A helical surface rich in leucine and broken by a few polar and charged groups poses a double problem: a binder must cover the greasy patches closely without stranding the polar groups away from water. This site belonged to an anti-sigma factor antagonist from Nitrospirales, and the binder was a nanobody.

Target sequence: MLAVREHSQHNTKILDLSGCFDANSKLGLEVAILGAKEMGCQHIILNFSDISWIDSLGLGQLFLWYHKMRPHHVHLSIVSPQPTVKDLLESTHLSEIVPIYQSENEALEAHLQSPSS

Starting nanobody: QVQLQESGGGLVQAGGSLRLSCATSTHISDLLIVAWFRQAPGKEREFVAVLWVEFNFTDYANSVKNRFTISRDNAKNTVYLQMNSLKPEDTAVYYCAASNIDDFSGDYDDLKNWGQGTQVTVSS

Structure prediction before any mutation:
């Protein structure tokens, strides 16, 4: 089960995620991401510091939301993944479309410096 | 709508190889995901292999890992399942399935476009 806590900083929504990122996380993630989009956020930070495990269906949900948010100019990034999760995100090349940072501040700074694409 | 047609099934002895083909009615790059499933008589349909198209990421059921390989040929709009070291337990009807970004629900079992299947029979 995925748990989601939210907070905002300007046009960025930060989602503090905990638990497992698998097939059961579909609804919780959908509600949070669509909620952020409806509030007009341009950037959604997925805080992975408390994510203990991710499988191929969890990865699929990240790919899905990357593609669904691109037309709306909403950018996703991941912060603070644990080492085993980080290695998986990099080996599957998800990090090439959803950037990974060590902290919220790094993600916020990178987004402000990056031209919208 | 994506239309899918499997081919390449048949009878093979244990230890042998077959390559299944899944012809797609659209360019493969328009798809998000293509997967293979199988269903043996009296059993539930089970996941075999998946290809996430954009990043060429693949995954497999444990029972076929290192024996089966999913691949594609964009010029022919065809996805393949190479099946090596076949066992009698691999006997089943094999289905390909696919979704694009608009109809994928986030679960392999809920793919919206399915082929009609091709029979693979592995004799001992």
């Amino acid at each position: 089960m995925l748990a989601v806590r939210e907070h905002s900083q300007h046009n960025t929504k930060i989602l503090d995620l905990s638990g497992c990122f698998d097939a059961n996380s579909k609804l919780g993630l959908e509600v949070a991401i669509l909620g952020a989009k409806e509030m007009g956020c341009q950037h959604i930070i997925l805080n992975f510091s408390d994510i203990s495990w991710i499988d191929s269906l969890g990865l699929g949900q990240l790919f899905l939301w990357y593609h669904k948010m691109r037309p709306h100019h909403v950018h996703l990034s991941i912060v603070s993944p644990q080492p085993t999760v980080k290695d998986l995100l990099e080996s599957t090349h998800l990090s090439e479309i959803v950037p990974i940072y060590q902290s919220e501040n790094e993600a916020l700074e990178a987004h402000l410096q990056s031209p919208s694409s | 709508q994506v239309q899918l047609q499997e081919s390449g099934g048949g009878l093979v002895q244990a230890g042998g190889s077959l390559r299944l083909s899944c012809a797609t009615s659209t360019h493969i790059s328009d798809l998000l995901i293509v997967a293979w499933f199988r269903q043996a008589p009296g059993k539930e349909r089970e996941f075999v292999a998946v290809l996430w198209v954009e990043f060429n990421f693949t995954d497999y059921a444990n029972s076929v890992k290192n024996r089966f390989t999913i691949s594609r040929d964009n010029a022919k709009n065809t996805v393949y399942l190479q099946m090596n070291s076949l066992k009698p337990e691999d006997t089943a009807v094999y289905y390909c399935a696919a979704s694009n970004i608009d109809d994928f629900s986030g679960d392999y079992d809920d793919l919206k476009n399915w082929g009609q299947g091709t029979q693979v029979t592995v004799s001992s």

Every structure and binding effect described here was computed, not measured. Numbering runs sequentially along each chain and follows no antibody scheme.

## Variant 1: G106E

The starting nanobody, the first lead, could not be placed reliably on the target, so G106 in its CDR3 loop had no known partners. Replacing it with glutamate was expected to reduce affinity. The variant's placement was also uncertain, leaving no contacts to explain the result.

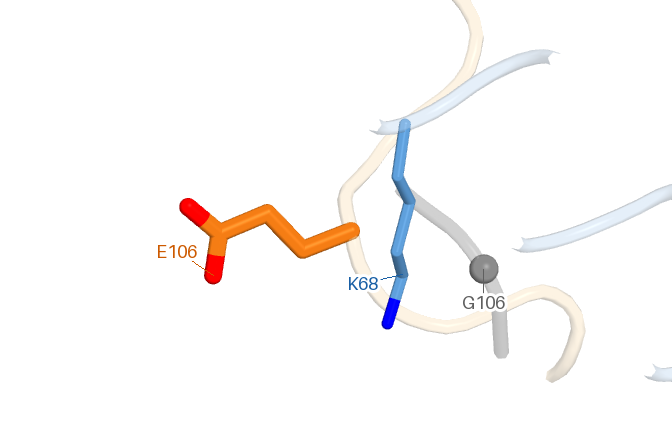
G106E near target K68, with the old side chain in gray, the new one in orange and target residues in blue. Dashes in these pictures mark polar contacts in a single prediction; the text follows the consensus of the predictions, so the two can differ.

## Variant 2: F104I and Y108F

Two CDR3 aromatics with no assigned contacts were changed, one losing its ring and the other its hydroxyl. The pair was predicted to impair binding. With still no dependable pose, the cause was unclear, and the starting design remained the current lead.

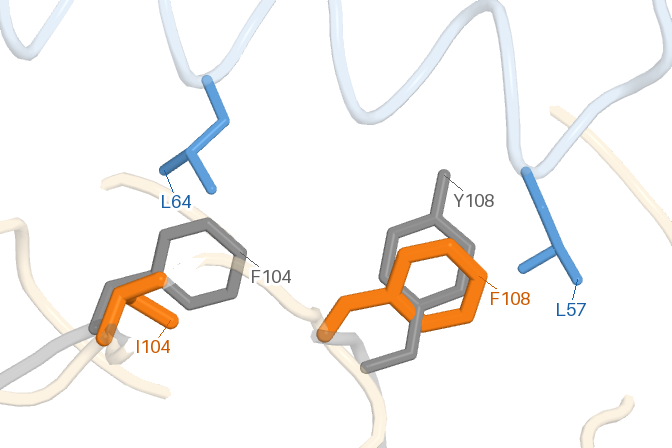
F104I and Y108F with target L57 and L64.

## Variant 3: E54L and D59E

In CDR2, one acid became leucine and another was lengthened; neither had known partners. This variant was more likely to bind, by the model, and became the current lead. A defined interface emerged: binder L54 lay against target F63, while binder E59 hydrogen-bonded to target S56, including its backbone. A hydrophobic partner for the ring and a longer polar reach may both have helped.

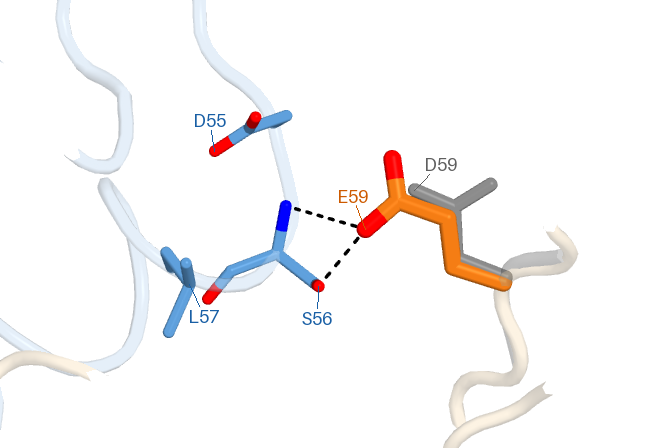
D59E with target D55, S56 and L57.

## Variant 4: F55S and S105R

Binder F55 in CDR2 covered target L59, G60, F63, T92 and L94, and binder S105 in CDR3 made a backbone hydrogen bond to target K26. Mutating both was expected to reduce affinity sharply. The pose became uncertain. Serine probably left the hydrophobic patch uncovered, though the arginine may have contributed.

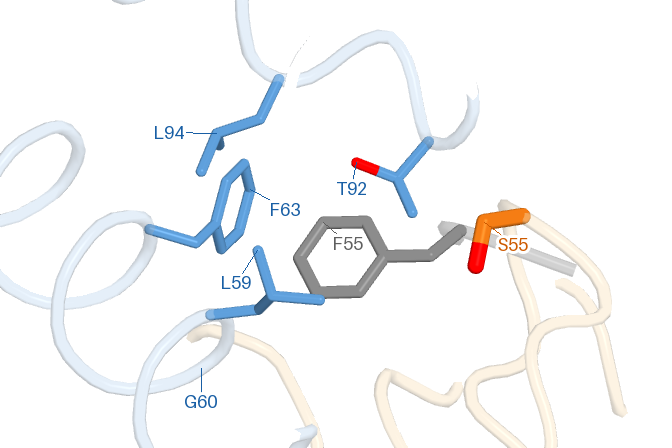
F55S with target L59, G60, F63, T92 and L94.

## Variant 5: L32F

Binder L32 in CDR1 touched target F63. Phenylalanine here was predicted to improve binding, and was carried forward. Its ring kept that contact and also reached target G60. Glycine has no side chain, so it leaves a shallow opening on a helix that a flat ring could plausibly fill.

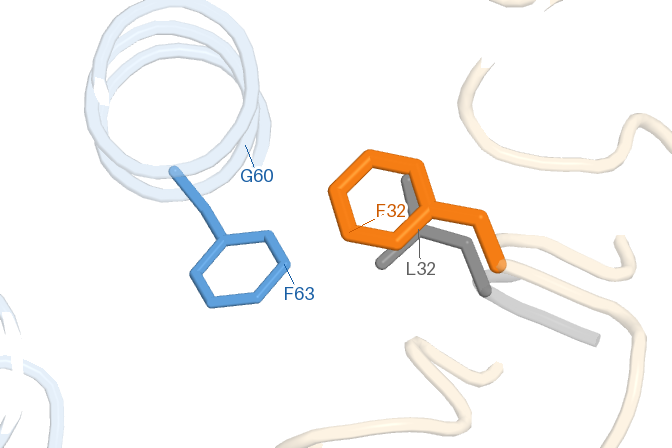
L32F with target G60 and F63.

## Variant 6: F55I and E59T

In the current lead, binder F55 rested on target L59, G60 and T92, while binder E59 hydrogen-bonded to target S56 near the like-charged target D55. The double mutant was far less likely to bind, by the model, and had no reliable placement. Any relief of charge repulsion was apparently outweighed by losing the ring, the glutamate's reach, or both.

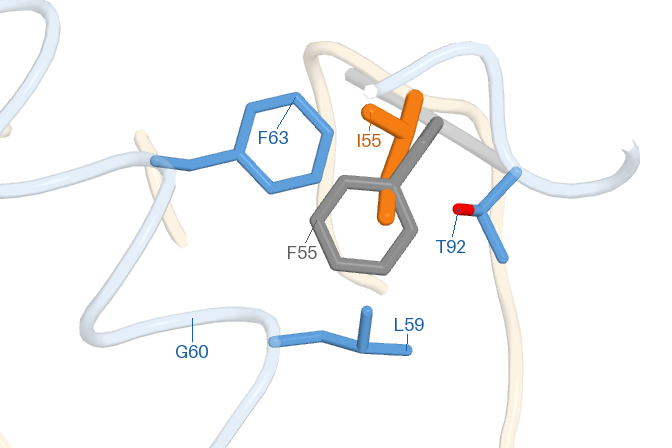
F55I with target L59, G60, F63 and T92.

## Variant 7: F104H and Y108L

Binder F104 sat against target G60 and L64, and binder Y108 against target L57. Histidine and leucine in their places were predicted to impair binding severely. No trustworthy pose remained. Both replacements were smaller, and histidine more polar, so they may have covered the target's leucines poorly.

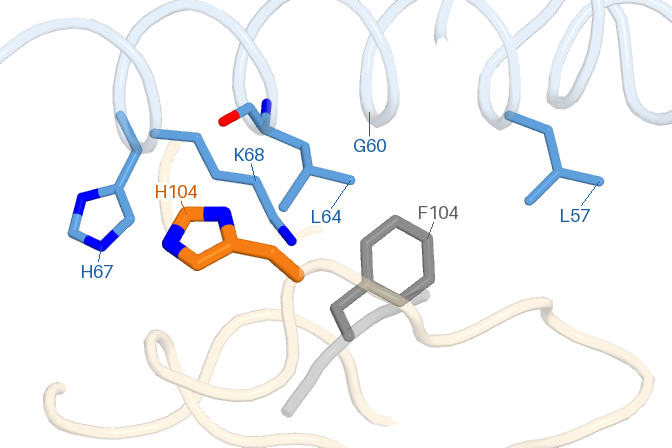
F104H with target L57, G60, L64, H67 and K68.

## Variant 8: I101Y and Y108L

Binder I101 in CDR3 contacted target L64 and H67; its mutation accompanied the same change to binder Y108, the partner of target L57. A large drop in affinity was expected, and the model could not settle on a pose. Tyrosine may have crowded the isoleucine's space, but Y108L, shared with the previous variant, was equally suspect.

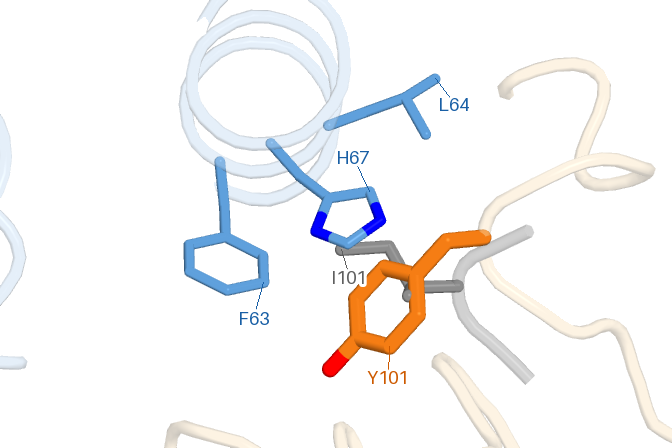
I101Y with target F63, L64 and H67.

## Variant 9: F32S and D102S

Serines replaced binder F32, which lay over target G60 and F63, and binder D102 in CDR3, which hydrogen-bonded to target H67. By the model, binding became much less likely, with no well-defined interface. Serine was probably too small to stand in for the ring and perhaps too short to reach the histidine.

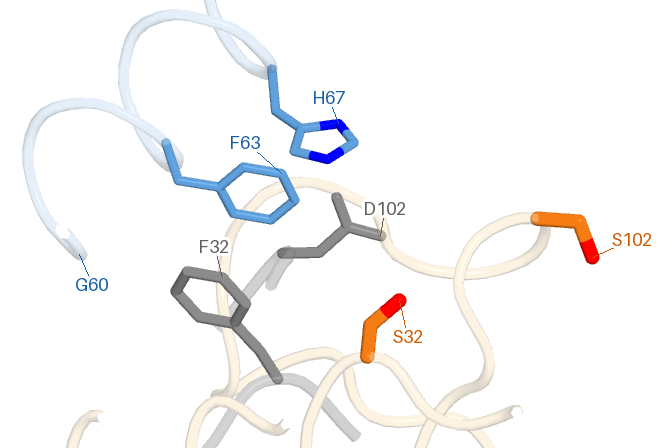
F32S and D102S with target G60, F63 and H67.

## Variant 10: F104L and S105L

Leucines replaced binder F104, beside target G60 and L64, and binder S105, whose backbone bonded to target K26. This was predicted to impair binding greatly, and the placement became doubtful. Hydrophobicity alone seemed insufficient: leucine lacked the ring's broad face at 104, or may have disturbed the loop at 105.

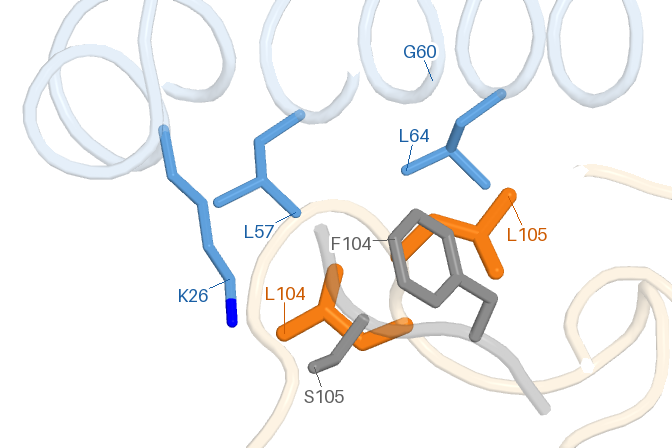
F104L and S105L with target K26, L57, G60 and L64.

## Variant 11: F32I and F55V

Binder F32 and F55 both touched target G60, the first also meeting target F63 and the second target L59 and T92. Exchanging them for branched aliphatic residues was expected to reduce affinity steeply. No credible pose survived, suggesting that shorter, branched side chains could not lie across the glycine as the rings had.

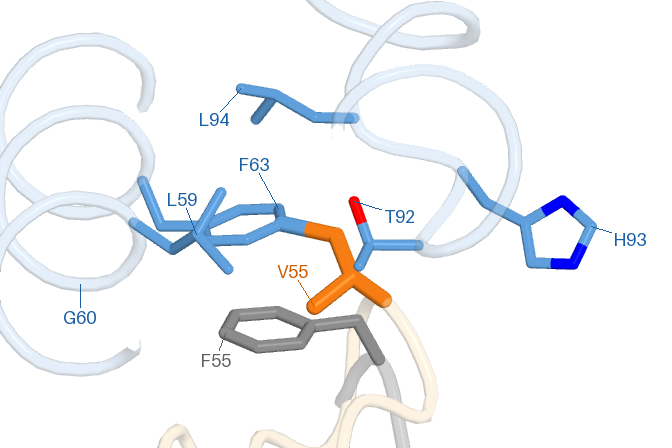
F55V with target L59, G60, F63, T92, H93 and L94.

## Variant 12: F32L and F104Y

Binder F32, on target G60 and F63, reverted to leucine, while binder F104, on target G60 and L64, gained a hydroxyl. The variant was far less likely to bind, by the model, although it retained a pose. Binder L32 no longer reached target G60, binder Y104 lost target L64, and binder W52 lost target L57. Gains elsewhere, including a hydrogen bond from binder Y108 to target S56, evidently did not compensate. Variant 5 had already favored phenylalanine at 32, so the tyrosine's share was uncertain.

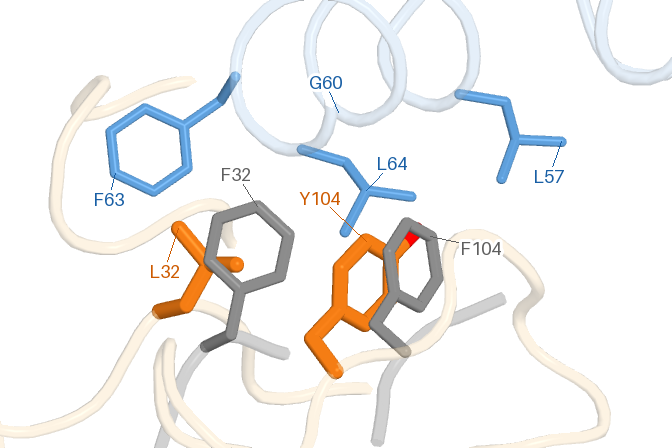
F32L and F104Y with target L57, G60, F63 and L64.

## Variant 13: F57Y and F104W

Binder F57 in CDR2 touched target S56, L88 and T92, and binder F104 still met target G60 and L64. Enlarging both was expected to enhance affinity, making this the current lead. Binder Y57 added target L59 and binder W104 added target L57 and Q61, although binder D107 lost touch with target K26. Broader aromatic coverage probably helped, but neither mutation was tested alone.

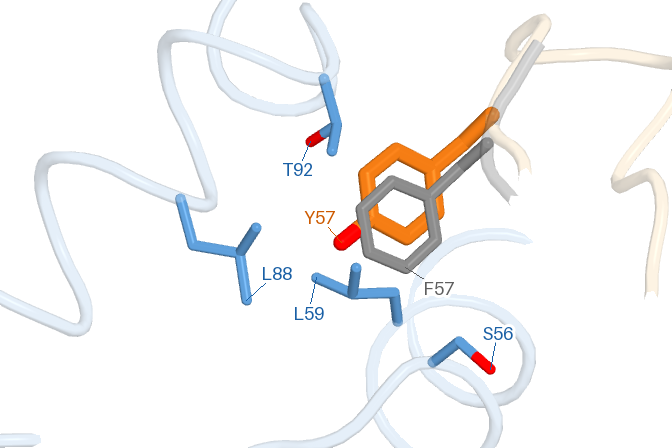
F57Y with target S56, L59, L88 and T92.

## Variant 14: S105K

Binder S105 hydrogen-bonded to target K26. A lysine in its place was predicted to improve binding, and joined the current lead. The new side chain only grazed target K26 and L64, but binder D107 regained contact with target K26. The benefit may therefore have been indirect, through the arrangement of the loop.

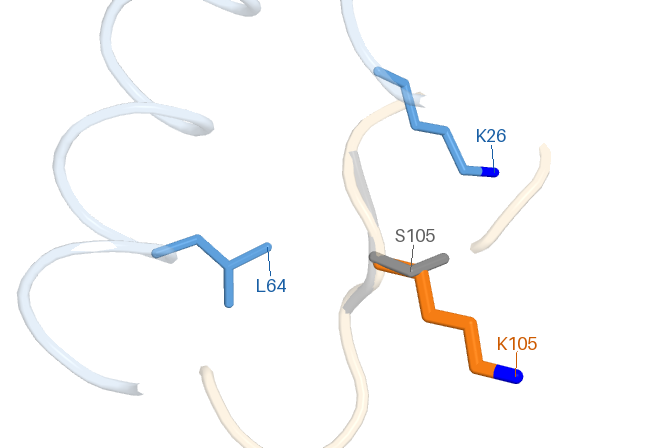
S105K with target K26 and L64.

## Variant 15: K105D

Binder K105, in marginal contact with target K26 and L64, had its charge reversed. Aspartate was expected to reduce affinity, so lysine stayed. Binder D105 merely brushed target K26, L64 and K68, while binder D107 lost its contact with target A23 and its salt bridge to target K26. The added acid may have displaced its like-charged neighbor.

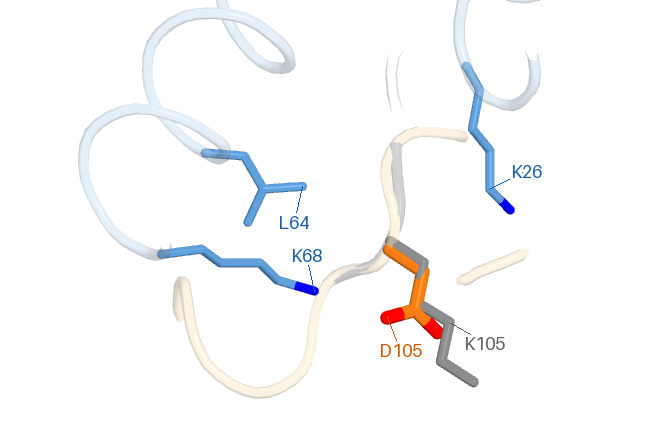
K105D with target K26, L64 and K68.

## Variant 16: W104M and G106S

Binder W104 spanned target L57, G60, Q61 and L64, and the backbone of binder G106 hydrogen-bonded to target Q61. Together, the mutations were predicted to impair binding markedly, and the pose became unreliable. Methionine probably covered less surface, and serine may have hindered a backbone shape that glycine allowed.

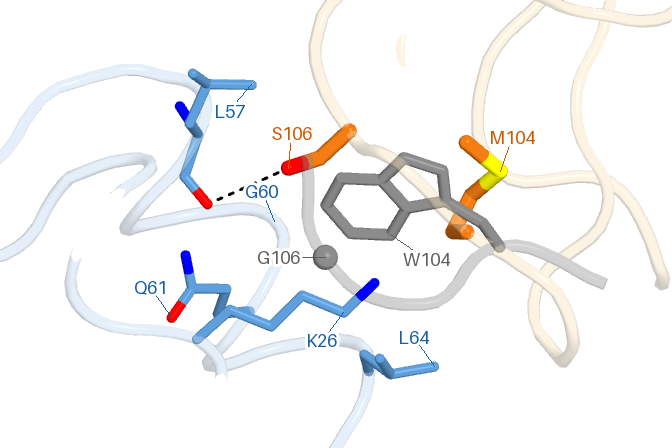
W104M and G106S with target K26, L57, G60, Q61 and L64.

## What the target wanted

Variant 14 was the best overall, carrying L32F, E54L, F57Y, D59E, F104W and S105K. It had a confidently modelled interface and was predicted to bind far better than the start.

Final nanobody: QVQLQESGGGLVQAGGSLRLSCATSTHISDLFIVAWFRQAPGKEREFVAVLWVLFNYTEYANSVKNRFTISRDNAKNTVYLQMNSLKPEDTAVYYCAASNIDDWKGDYDDLKNWGQGTQVTVSS

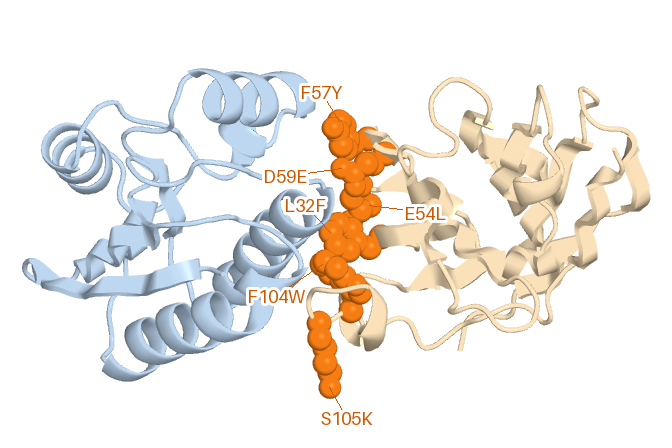
The final complex, with the target in pale blue, the binder in pale orange and side chains that differ from the start as orange spheres.

The predictions favored aromatic rings gathered around target G60, supplied by binder F32, W52, F55 and W104. Hydrophobic side chains extended this core: binder L54 and I101 met target F63, binder Y57 covered target L59, L88 and T92, and binder Y108 met target L57.

Polar partners completed the modelled interface. Binder E59 and W52 hydrogen-bonded to target S56, binder D102 to target H67, and the backbone of binder G106 to target Q61. Binder D107 and D110 formed salt bridges with target K26, with lysine preferred over serine or aspartate at nearby binder position 105.

The predictions argued against smaller side chains at binder positions 32, 55, 104 and 108, against replacing binder G106, and against an extra acid at 105. Most of that evidence came from paired mutations, so it supported the overall pattern more firmly than any single position.